Nanobody mutations against an HTH LytTR-type domain-containing protein from Ligilactobacillus equi

Target: MKIRFKKVSGMKIGDIFVEISAREYNQQVQKLEVKLQEPNDINIKVDGRVVKILLKELESVEVLGDYLKLYPQGLLFRGTLSQFLTRLPLNFIQVSRSTVINLNFLQKVEPALSGNKIAKLYSGQPVSISRRYWKDVRERILQ

Starting binder, numbered sequentially rather than by an antibody scheme: DVQLVESGGGLVQPGGSLRLSCAASESIFKIAAMAWYRQGPGEQRELVAVIFGGDSAEYADSVKGRFTISRDNAKNMVYLLMSNLRPEDTAVYYCNRLFAEPWGQGTQVTVSS

All structures and effects come from comparing computed models, and none is measured.

Step 1. F52L+E58D+Y59I alters the binder's CDR2, where F52 lies against target L106 and I141, E58 meets W134 and forms a salt bridge with R138, and Y59 hydrogen-bonds to R138 through its backbone. In silico, these mutations should sharply lower affinity. No reliable pose emerges, so the starting binder remains the template. Shrinking both the ring and the acid may remove too much support.

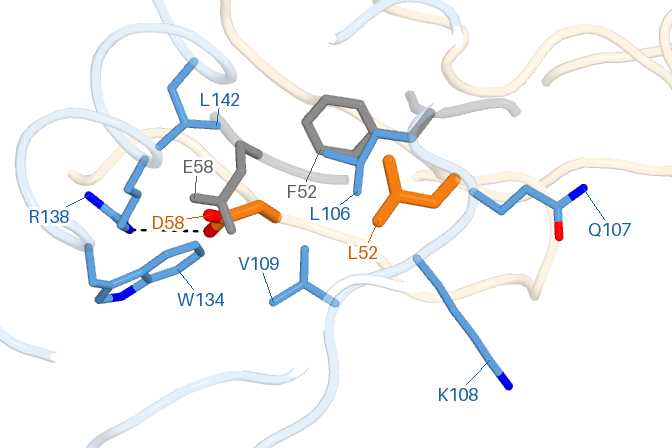
E58D and F52L near target L106, W134 and R138, with old side chains gray, new ones orange and target residues blue. Only one of the repeated predictions is pictured each time, with dashes for its possible hydrogen bonds; some don't hold up in repeat predictions, and the text doesn't count them.

Step 2. I31M+F99I replaces CDR1's I31, which touches target F105 and Y122, and CDR3's F99, which sits among L90, N91, R140 and I141. Adding the pair should make predicted binding much weaker, and the template stays. The model again cannot place the binder with confidence. Isoleucine may be too small to replace the ring, though I31M could also contribute.

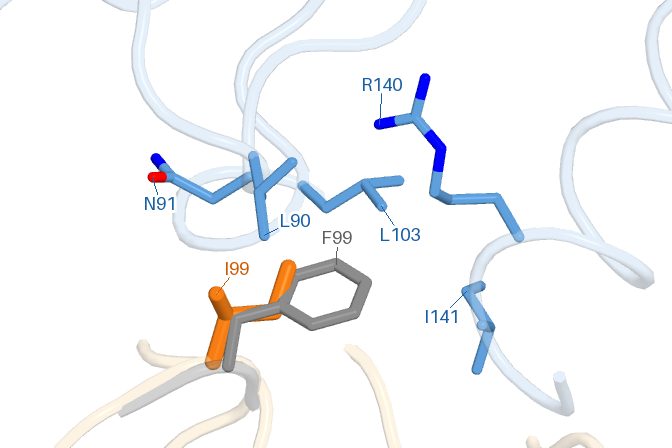
F99I laid onto the earlier pose, near target L90, N91, R140 and I141.

Step 3. Consider S56W+E58L in CDR2, where S56 touches target K108 and hydrogen-bonds to the V109 backbone, and E58 meets W134 and R138. The pair improves modelled binding and becomes the template. The pose shifts: W56 spans target K108, V109 and W134, and L58 reaches I141. Binder F99 gains L103, while it and L98 loosen from I141. Burying more nonpolar surface seems to outweigh the lost hydrogen bond and salt bridge.

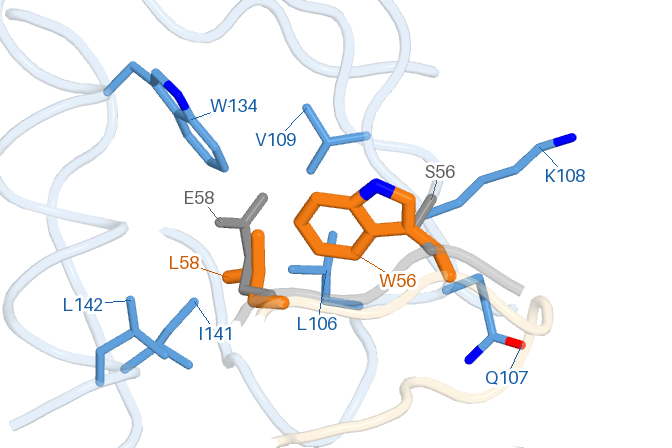
S56W and E58L near target K108, V109, W134 and I141.

Step 4. W56Y+L98A changes that tryptophan, which covers target K108, V109 and W134, and CDR3's L98, which now only grazes I141. In silico, this should greatly lower affinity, so it is dropped. Y56 keeps only W134 and A98 has no lasting contact, although binder F99 regains I141. The smaller ring probably covers too little of the target's strand.

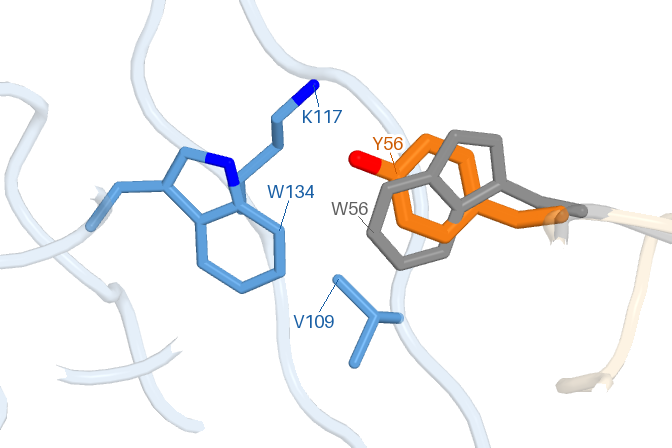
W56Y near target V109, K117 and W134, with the old binder laid onto the new pose.

Step 5. F52M+L58H replaces two CDR2 residues that share target I141, with F52 also meeting L106 and Q107. Adding them should make computed binding far weaker, and the template holds. There is no dependable pose to inspect. A flexible methionine and a polar histidine may suit this largely nonpolar patch poorly.

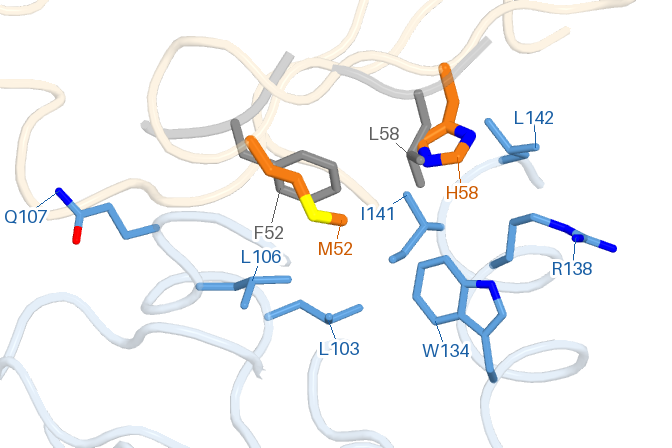
F52M and L58H near target L106, Q107 and I141.

Step 6. Consider A32F+W56S, where CDR1's A32 brushes target N104 and W56 spans K108, V109 and W134. The pair worsens predicted binding and is discarded. F32 rests on N104, binder L47 gains I141, and S56 recovers its hydrogen bond to the V109 backbone but misses W134. These gains apparently cannot replace the tryptophan's broad contact.

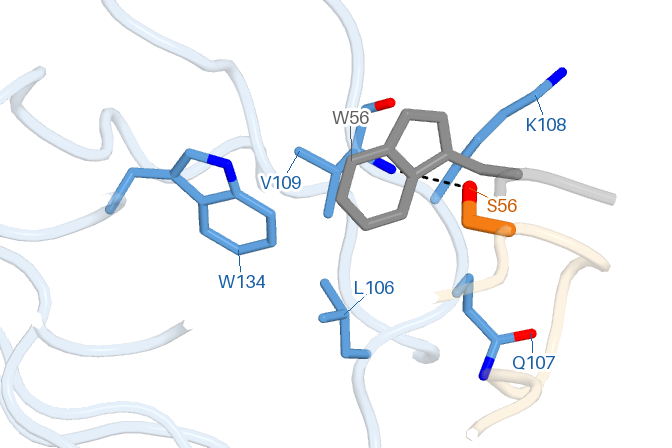
W56S near target K108, V109 and W134.

Step 7. G53L+Y59A+L98I changes three binder residues with only faint contacts: G53 with target L106 and Q107, Y59 with R138 and L142, and L98 with I141. In silico, the set should leave affinity about the same, and it is not adopted. L53 meets F105 and Q107 and forms a backbone hydrogen bond with L106, I98 reaches L103, and A59 stays peripheral. The added contacts do not explain the unchanged result.

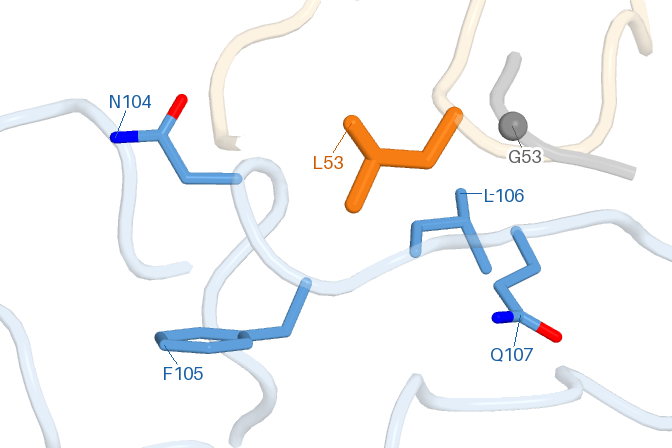
G53L near target F105, L106 and Q107.

Step 8. A33P+D55N changes CDR1's A33, which has no stable target contact, and CDR2's D55, which skims target Q107. Adding both should make predicted binding tighter, and this becomes the template. P33 settles against L103 and N104, while N55 still only skims Q107. Proline may add surface and stiffen the loop, but removing the negative charge could matter too.

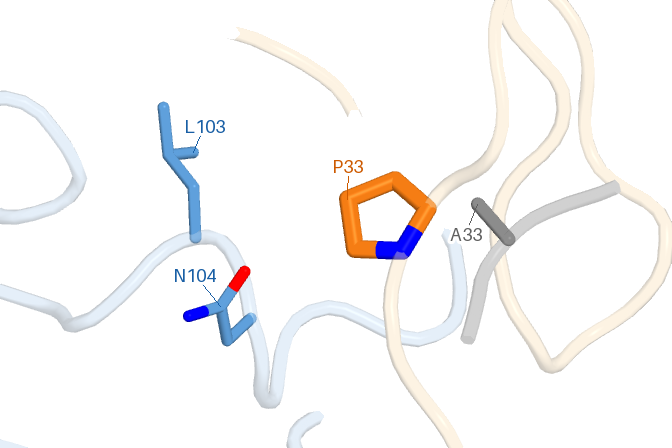
A33P beside target L103 and N104.

Step 9. Consider F52W+F99N, where binder F52 meets target L106, Q107 and I141, and F99 meets L90, N91, L103 and R140. Modelled binding worsens greatly, so the template is kept. W52 retains those partners and hydrogen-bonds to the L103 backbone, and binder Y59 regains its backbone bond to R138. N99, however, only brushes L90. Losing the ring at 99 is the likelier cause, consistent with step 2.

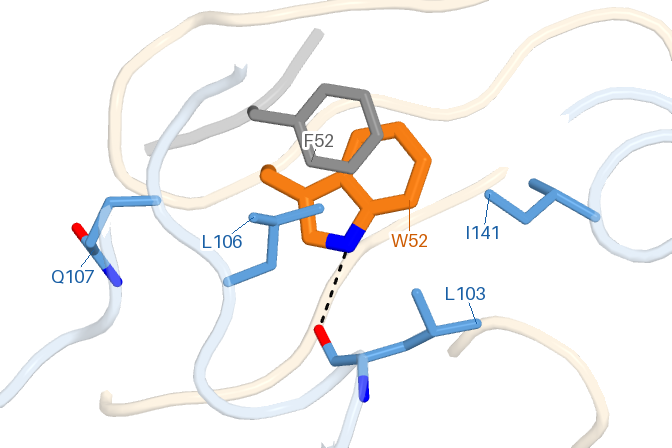
F52W near target L103, L106, Q107 and I141.

Step 10. F52Y+G54K changes CDR2's F52, set against target L106, Q107 and I141, and G54, whose backbone hydrogen-bonds to that of Q107. In silico, the pair should lower affinity substantially, and it is set aside. Y52 keeps its contacts and bonds to the I141 backbone, but K54 detaches. Binder W56 loses W134, and framework D61 loses a salt bridge with R138. A positive charge near target K108 may disturb the backbone pairing.

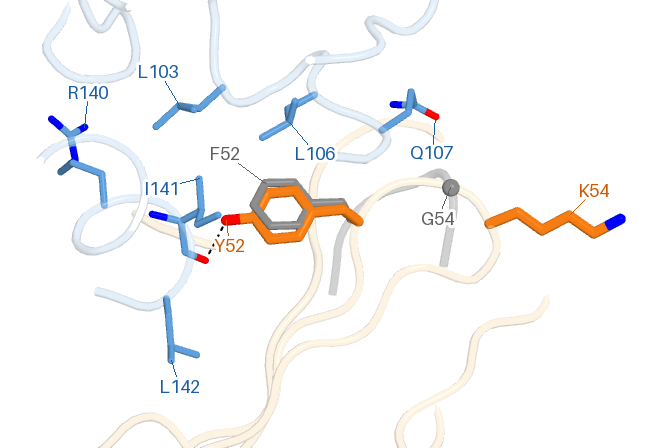
F52Y and G54K near target L106, Q107 and I141.

Step 11. I31W+P33S alters CDR1, where I31 touches target F105 and Y122, and P33 touches L103 and N104. Adding these should weaken predicted binding, so neither is retained. W31 keeps only Y122, and S33 merely skirts L103, N104 and L106. The loop probably fits less closely despite the larger ring.

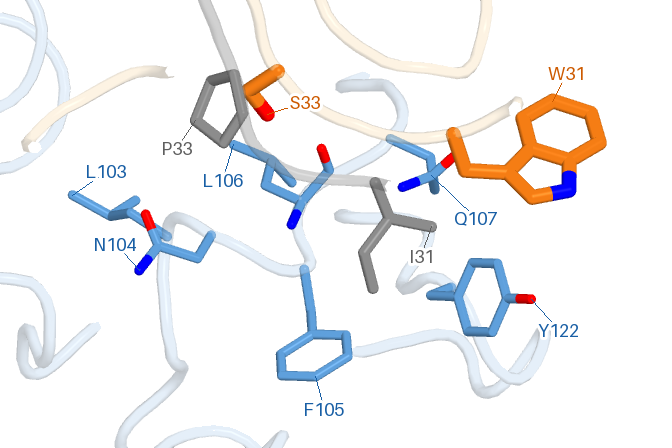
I31W and P33S near target L103, N104, F105 and Y122.

Step 12. Consider N55D+L58S+Y59D in CDR2, where L58 leans on target I141, N55 grazes Q107, and Y59 grazes R138 and L142. Computed binding worsens, and the template stands. S58 hydrogen-bonds to R138 and touches L142, while both aspartates stay marginal. The pose shifts, giving the binder new contacts with Q107 and V109 but pulling CDR1 off L103, N104 and F105. That exchange appears unfavorable.

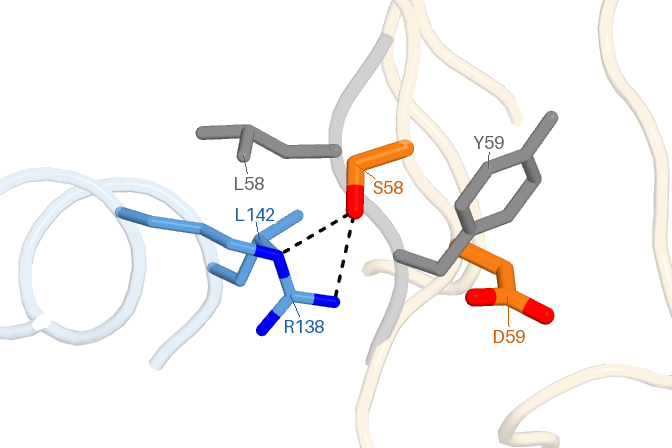
L58S and Y59D near target R138 and L142, with the old binder laid onto the new pose.

Step 13. V50L+G54R+Y59K changes CDR2's G54, backbone-bonded to target Q107, along with V50 and Y59, which lightly touch I141 and the R138/L142 pair, respectively. In silico, affinity should fall steeply, and the set is dropped. L50 and K59 remain marginal, R54 has no sustained contact, binder F52 loses Q107, and the D61 salt bridge breaks. The resemblance to step 10 suggests that a basic residue at 54 is unwelcome.

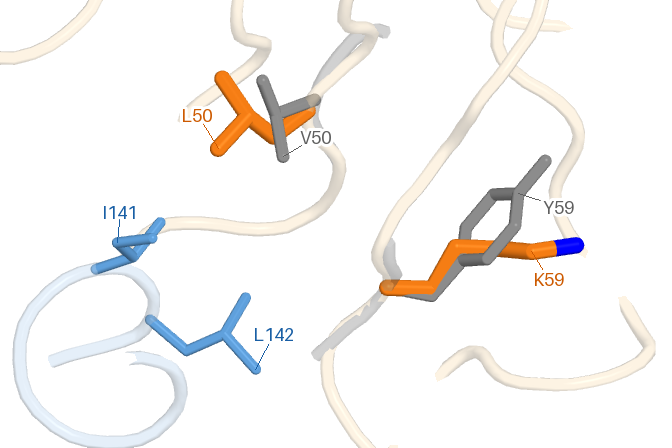
Y59K and V50L near target I141 and L142.

Step 14. W56F+Y59V+L98E replaces the binder's tryptophan over target K108, V109 and W134, plus Y59, loosely beside R138 and L142, and L98, loosely beside I141. Adding these should make modelled binding much weaker, leaving the template unchanged. F56 misses W134, V59 stays peripheral, E98 presses against I141, and binder L58 gains L142. Reduced ring coverage and a charge against nonpolar surface are both plausible costs.

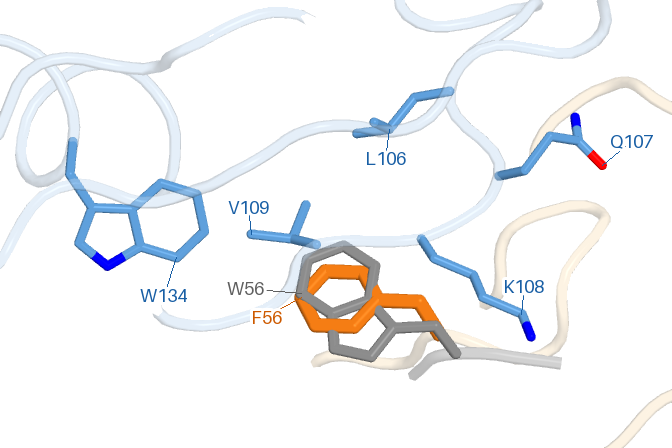
W56F near target K108, V109 and W134.

Step 15. Consider I31F+A32I in CDR1, where I31 meets target F105 and Y122, and A32 brushes N104. Predicted binding is essentially unchanged, so the template stays. F31 keeps Y122 and trades F105 for a backbone hydrogen bond to Q107, while I32 still only brushes N104. Binder Y59 gains a backbone bond to R138, and P33 loses L103. Gains and losses seem to cancel.

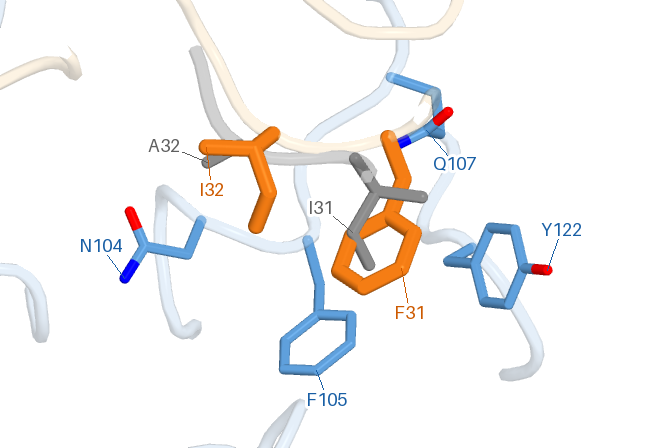
I31F and A32I near target N104, F105, Q107 and Y122.

Step 16. I31R+G53P+G54Q changes binder I31, against target F105 and Y122, G53, faintly touching L106 and Q107, and G54, backbone-bonded to Q107. In silico, the trio should raise affinity, and it becomes the template. R31 lies along Y122, hydrogen-bonds to it, and bonds to Q107 through its backbone. P53 rests on Q107, and Q54 preserves the backbone pairing while touching Q107 and K108. Binder W56 gains I141 as P33 loses L103. Position 54 thus accepts a side chain, perhaps because glutamine is neutral or because proline shapes the turn.

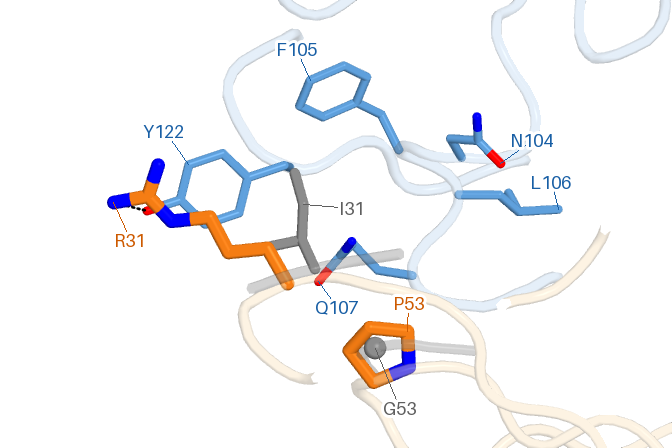
I31R and G53P near target F105, Q107 and Y122.

Step 17. P33V+F52Y+P53S replaces binder P33, on target N104, F52, on L106, Q107 and I141, and P53, on Q107. Adding these should make predicted binding far weaker, and they are not kept. No trustworthy pose results. Removing both prolines may loosen the loops, though F52Y may share the blame.

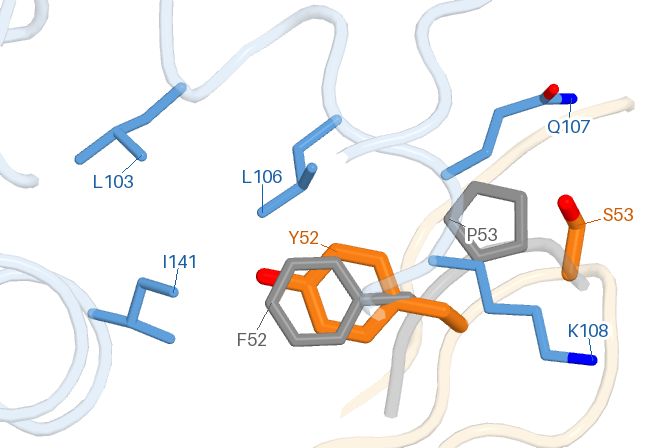
F52Y and P53S near target L106, Q107 and I141.

The best design is the step 16 template, carrying I31R+A33P+G53P+G54Q+D55N+S56W+E58L. It has a confidently modelled interface and is predicted to bind far better than the start.

Final binder: DVQLVESGGGLVQPGGSLRLSCAASESIFKRAPMAWYRQGPGEQRELVAVIFPQNWALYADSVKGRFTISRDNAKNMVYLLMSNLRPEDTAVYYCNRLFAEPWGQGTQVTVSS

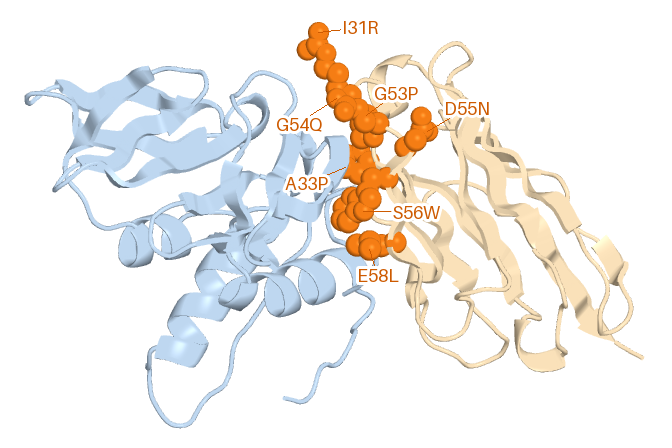
The final complex, with the target pale blue, the binder pale orange and side chains that differ from the start as orange spheres.

Against this target, the predictions favor broad nonpolar contact beside a backbone hydrogen bond to Q107. In the binder, that means phenylalanine at 52 over target L106, Q107 and I141, tryptophan at 56 across K108, V109, W134 and I141, leucine at 58 against I141, and phenylalanine at 99 among N91, L103 and R140. They also favor prolines at binder 33 and 53, a neutral glutamine at 54 that keeps the backbone pairing, and arginine at 31 against target Y122. Framework D61 supplies a salt bridge to target R138.

The predictions disfavor replacing F52, shrinking binder 56 or 99, making 58 polar, and putting lysine or arginine at 54. Every step combines mutations, so each of these preferences is an inference rather than an isolated effect.